Redesigning a minibinder against dimethyladenosine transferase

The surface covered on this Actinomycetes dimethyladenosine transferase combines a hydrophobic helical patch, nearby aromatic side chains and flanking arginines. Its binder is a helical protein of 65 residues. All structures and binding outcomes here are computed predictions, not measurements.

Target sequence: MKKCFVSVDRFIPVDAQKIFDLVATPTEHPRIDGSGTVQTSNVQGPERLSLGDTFSVDMKFGAKYRMTNTVVEIEEGRLIAWKPGGDYVWRYRFSPVEGGTVVTEEWDASSSKRCFMMRLLGFPRRNRRGITQTLARIHTIVAPH

Starting binder: GDDDEARAERHFRHLRRIARKFGIPFDEVVNRLGMLVMADASDEEIRRALDRLERALEAEARARR

Structure prediction before any mutation:
């Protein structure tokens, strides 16, 4: 198992494109965020993400700061990834399967020189929890009962 | 390398000291350091930020007395 790498899957009974569209829309990110740190009032970016686009989210964690993300990989309806200014990547994969989509969210800091510090601070466990909650929120949004 | 790990360990100890000194949940103080790590701040910037945090917490504690 890679250090500073977290990957969580969730089956969602909805077409991959619909889920991708949600994740590719920066103004929806506060709504889907499972980390509990995103302030919801000031998202800047294009209406829909393309390769090389930037988008910014205001955060509050004791102090306020602005996180700017750059899209580094995109495959329409199948994959989108961005870097939030450090040596780590947030990645979504959307794999069509019978009856819906397996959505995978990953936090990939495996190549970061900050990996040891991140492990000491407990970020792999925190990010696994946040990813799990984000996927559950996405599920509820795109496939309400 | 080993030098990076030693520096990381020093920042971690500084953070733990702050949490103990002011009776603050470790997770709260870790979140502040985590912001700097996520922003890829230099070790010097992290050290200065922790010093500023400690001074601010000390001033806050005095104001409550």
């Amino acid at each position: 198992m890679k250090k500073c790498f977290v990957s969580v899957d969730r089956f969602i009974p909805v077409d991959a494109q619909k889920i991708f569209d949600l994740v590719a829309t920066p103004t929806e990110h506060p709504r889907i965020d499972g980390s509990g740190t995103v302030q919801t009032s000031n998202v800047q970016g294009p209406e829909r993400l393309s390769l090389g686009d930037t988008f910014s989210v205001d955060m509050k964690f004791g102090a306020k700061y602005r996180m700017t993300n750059t899209v580094v990989e995109i495959e329409e309806g199948r994959l989108i990834a961005w870097k939030p200014g450090g040596d780590y990547v947030w990645r979504y994969r959307f794999s069509p399967v019978e009856g819906g989509t397996v959505v995978t969210e990953e936090w990939d800091a495996s190549s970061s020189k900050r990996c040891f510090m991140m492990r000491l601070l407990g970020f792999p466990r925190r990010n696994r929890r946040g990813i799990t909650q984000t996927l559950a929120r996405i599920h509820t949004i795109v496939a309400p009962h | 390398g080993d030098d990076d790990e030693a520096r990381a360990e020093r920042h971690f100890r500084h953070l733990r000291r702050i949490a103990r000194k002011f009776g603050i949940p470790f997770d709260e103080v870790v979140n502040r350091l985590g912001m700097l790590v996520m922003a890829d701040a230099s070790d010097e910037e992290i050290r200065r930020a922790l010093d500023r945090l400690e001074r601010a917490l000390e001033a806050e504690a005095r104001a409550r007395r």

Each design mutates the reference, meaning the best binder so far, which is initially the starting sequence. Target residues are labelled as such, and all others belong to the binder.

Introduced together, D27S, M38Y and A41L are predicted to impair binding. In the reference, D27 forms a salt bridge with target R126, M38 rests against target Y88, and the A41 backbone hydrogen-bonds to target R114. The variant cannot be placed reliably, but serine's lack of charge is one plausible cost.

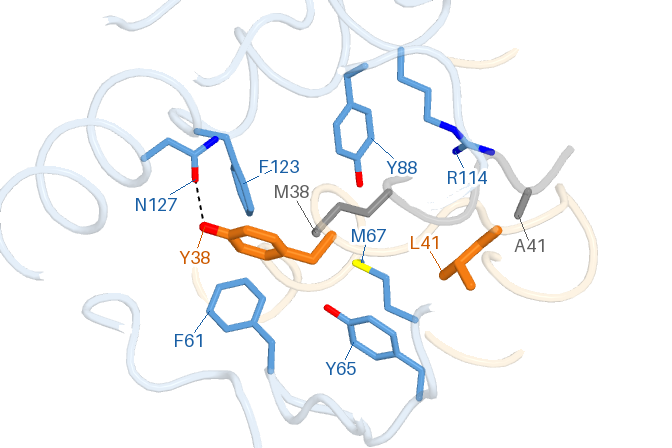
M38Y and A41L near target Y88 and R114, with old side chains gray, new ones orange and target residues blue. Each close-up shows one of several predicted models, with close polar atoms joined by dashes; the discussion ignores those that don't recur across predictions.

The D40Q, A41K, S42N variant should bind less tightly than the reference. D40 pairs with target R114, which loop residues A41 and S42 also reach. No dependable pose emerges, though removing an acid and adding a lysine beside an arginine may be electrostatically unfavorable.

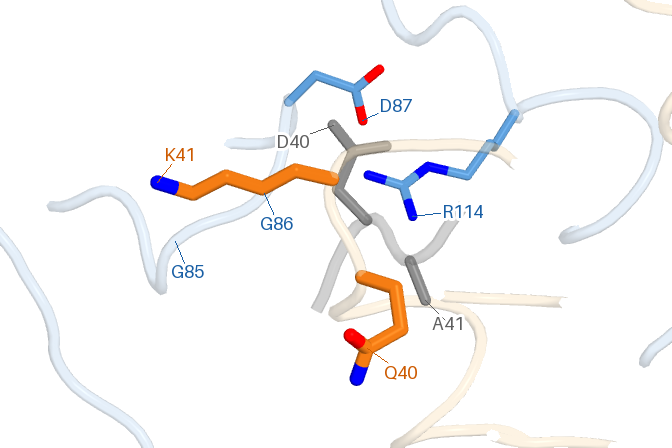
D40Q and A41K beside target D87 and R114.

With M35V and M38E, the modelled interaction suffers. These third-helix methionines lie against target Y65 and Y88, respectively. The new contacts are uncertain, but short valine and charged glutamate probably cover aromatic rings less well than flexible, nonpolar methionine.

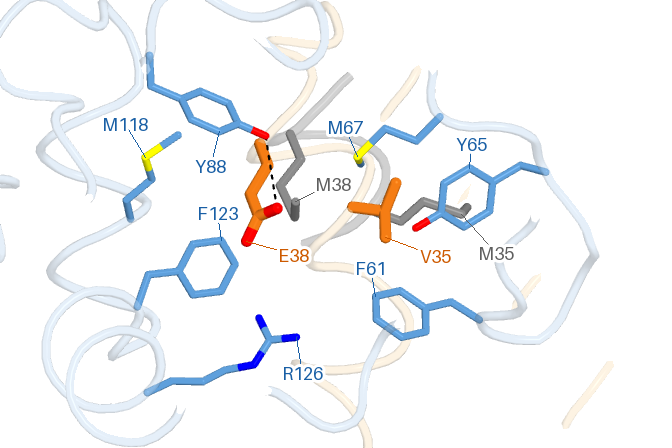
M35V and M38E near target Y65 and Y88.

Engagement of the A8Q, H11F variant likely fades. In the first helix, A8 nestles against target F116 and M117, and H11 also meets that methionine. Larger side chains may crowd this close approach, although there is no trustworthy pose to check.

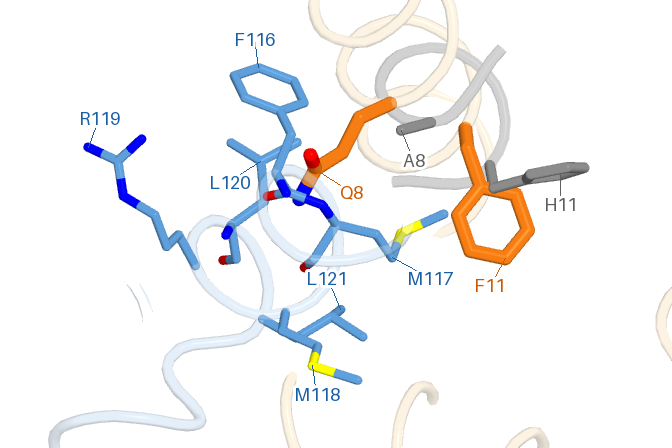
A8Q and H11F overlaid on the reference pose, near target F116 and M117.

Against the reference, N31S with V37I and M38Q is computed to be worse. N31 hydrogen-bonds to target R126, while V37 and M38 contact target M117 and Y88. Serine may be too short and glutamine too polar, but the variant's placement is unresolved.

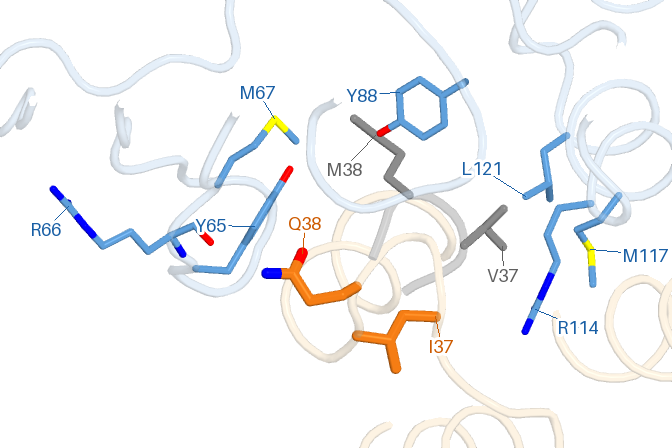
V37I and M38Q overlaid on the reference pose, near target M117 and Y88.

Adding A8I, E9Q and M38Y is expected to weaken binding. E9 only grazes target F116 and L120, so suspicion falls more on the bulk added at positions 8 and 38, both already in contact. Without a reliable pose, this remains an inference.

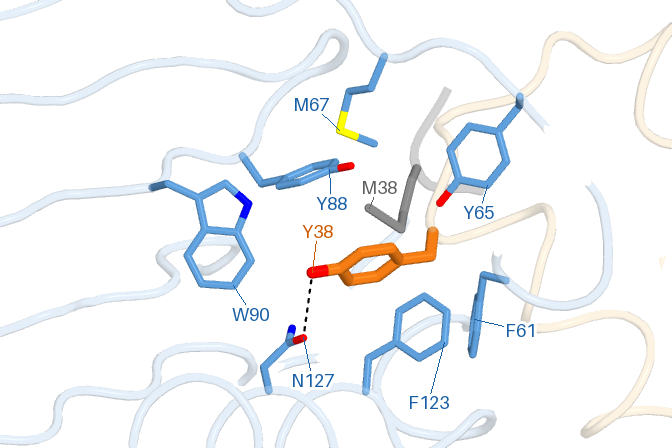
M38Y among target Y65, M67 and Y88.

The L33R, M35Q variant should hold the target more loosely than the reference. L33 meets target L121, and M35 meets target Y65. The new arrangement is unclear, but both mutations put polar groups at hydrophobic contacts, where shedding water is probably costly.

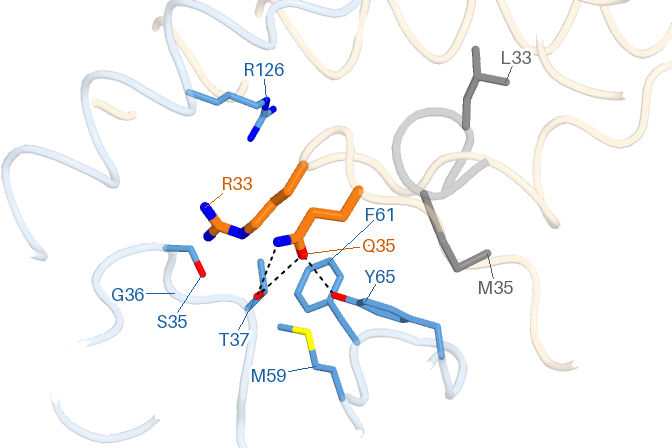
L33R and M35Q with target F61, Y65 and R126.

With G1D, L33V, L36A and D40N, the predicted interaction benefits. D40 pairs with target R114 but also sits near the negative charge of target D87. Neutral N40 instead hydrogen-bonds to the backbone of target P84 and G85, plausibly easing repulsion. A36 touches target M67, whereas L36 has no steady partner. V33 gives up target L121, and position 1 makes no lasting contact either way.

The binder also shifts, bringing L15 onto target L121 and moving M35 from target Y65 to Y88, so credit is hard to assign. All four mutations carry forward into a new reference.

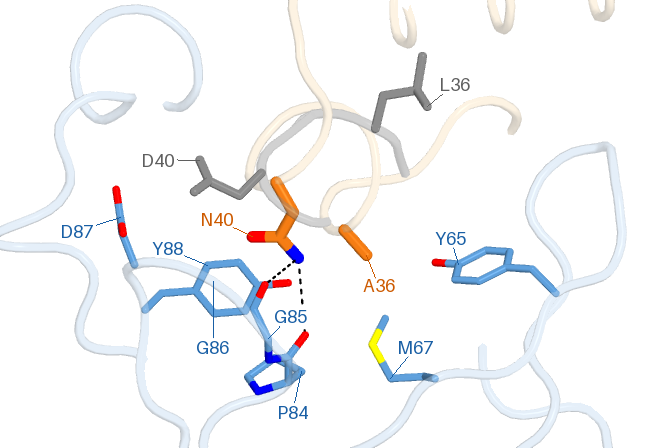
L36A and D40N near target M67, P84 and G85.

Engagement of the A8L, F12T, A36P, A39Y variant likely fades sharply, and no reliable pose is found. Threonine removes the ring covering target L120 and L121, proline may distort the third helix beside target M67, and tyrosine may not fit where A39 meets target Y88.

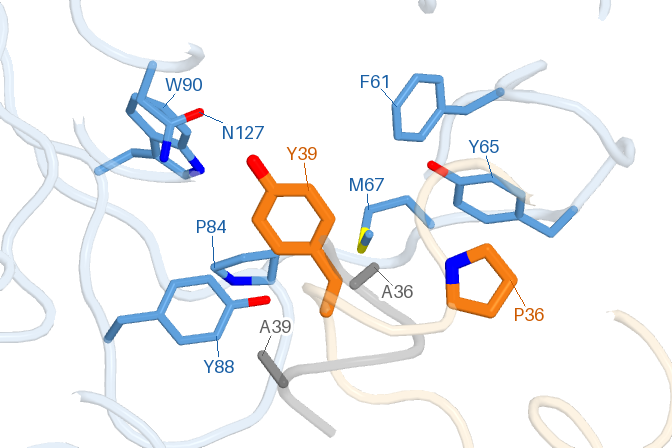
A36P and A39Y near target M67 and Y88.

The design with E5G, E9L, F12H and V33F is computed to be far worse than the reference. E5 leans on target F116, and F12 on target L120 and L121. Glycine and the more polar histidine may erode that packing, though the resulting geometry is uncertain.

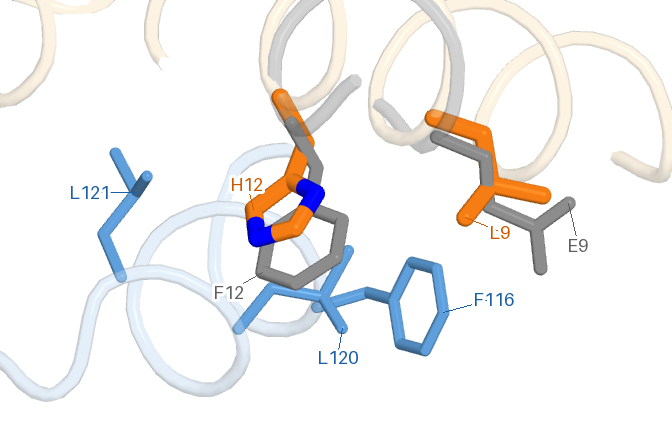
E9L and F12H facing target F116, L120 and L121.

Introducing A8G, F12Y and A36Y is predicted to improve binding greatly. Where A36 reaches only target M67, Y36 spans target Y65 and M67, a good setting for a broad ring. G8 and Y12 each give up some contact, while D4, F26 and M35 gain target K113, L121 and R126, respectively. Y36 is an attractive explanation, but it is not tested alone. This design becomes the reference.

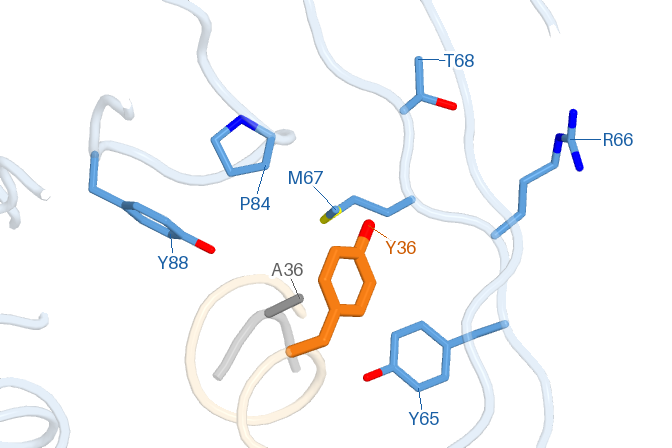
A36Y beside target Y65 and M67.

The D4Y, H11D, M38A variant should bind far less tightly than the reference. M38 now lies against target M117 and L121, a reach alanine cannot match, and H11D puts a charge near that same target methionine. Both are plausible costs, as is disturbing D4 at target K113, but the variant has no clear placement.

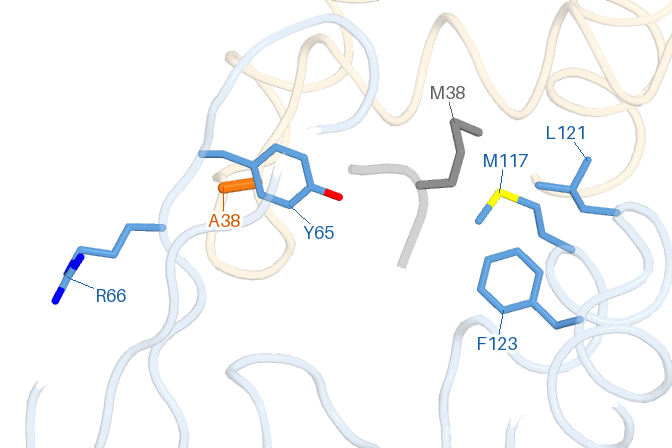
M38A overlaid on the reference pose, near target M117 and L121.

With E9A, F26R, D27E and V30W, the modelled interaction suffers badly. In the second helix, F26 covers target L121, D27 pairs with target R125, and V30 skims target F61 and L121. Arginine may spoil the hydrophobic contact and tryptophan may crowd it, though no firm pose supports either idea.

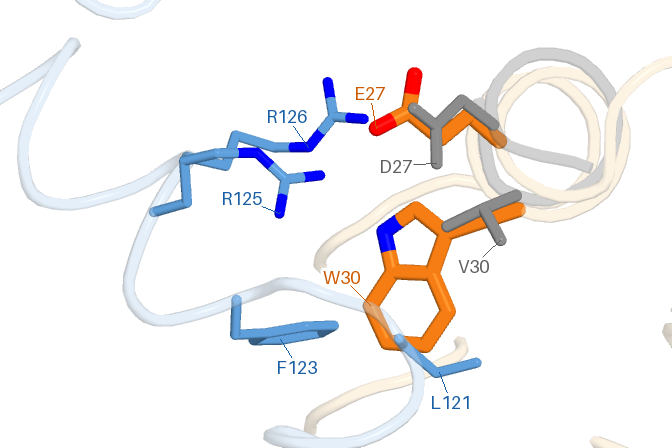
D27E and V30W overlaid on the reference pose, near target L121, R125 and R126.

Engagement of the Y36H, A39L variant likely drops steeply. H36 still meets target Y65 and M67, and L39 even adds target M118, so these contacts alone do not explain the result. However, N40 loses its hydrogen bond to target Y88, and M35 leaves target R126. Added contact need not mean a better fit.

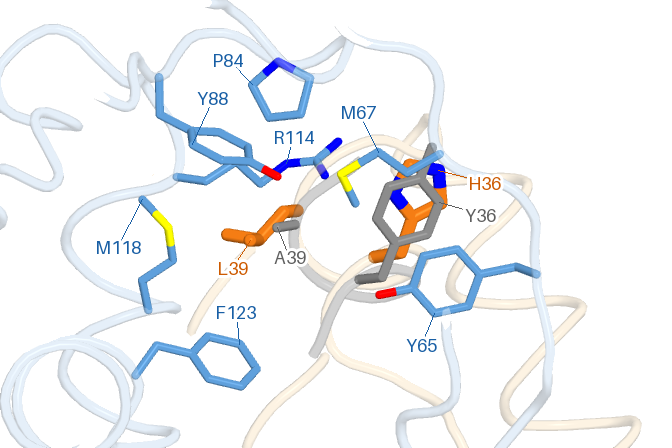
Y36H and A39L among target Y65, M67, Y88 and M118.

Compared with the reference, E9L with N31D is computed to be better. L9 settles against target F116, which E9 only brushes. D31 turns a hydrogen bond with target R126 into a salt bridge, while giving up target F61. Either may help, and the earlier loss involving E9L may reflect its companions. Both mutations join the reference.

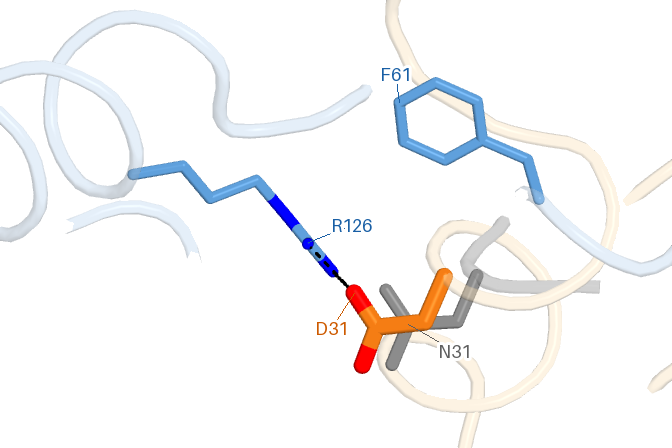
N31D near target F61 and R126.

Introducing D31W and Y36I is predicted to impair binding severely. W31 trades the salt bridge with target R126 for contact with target T37, and D27 loses its pairing with target R125. I36 keeps target Y65 and M67 but exchanges target F61 for M59. The missing charge pairs and aromatic ring could both contribute.

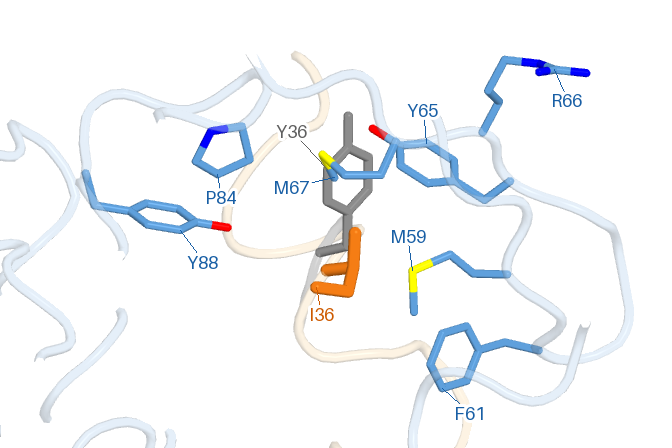
Y36I among target M59, F61, Y65 and M67.

The best design overall carries G1D, A8G, E9L, F12Y, N31D, L33V, L36Y and D40N relative to the start. It is predicted to bind far better than the starting binder, and its interface is modelled with confidence.

Final binder: DDDDEARGLRHYRHLRRIARKFGIPFDEVVDRVGMYVMANASDEEIRRALDRLERALEAEARARR

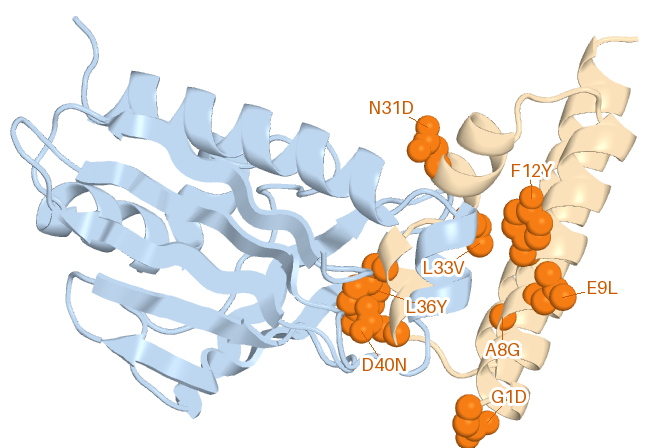
The final complex, with the target pale blue, the binder pale orange and side chains that differ from the start as orange spheres.

The predictions favor a binder that covers target F116, M117, L120 and L121 with nonpolar or aromatic side chains, here L9, Y12, L15, F26 and M38. They favor tyrosine at position 36 against target F61, Y65 and M67, and neutral asparagine at 40 to hydrogen-bond with the loop around target Y88. Aspartates at 27 and 31 complement target R125 and R126, while D43 and the backbone at 38, 39 and 41 hold target R114.

The predictions disfavor enlarging positions 8 and 39, replacing M38, putting proline in the third helix, adding charge at hydrophobic contacts, and removing the acids facing target R126. Because every design combines mutations, these preferences are patterns across designs rather than isolated effects.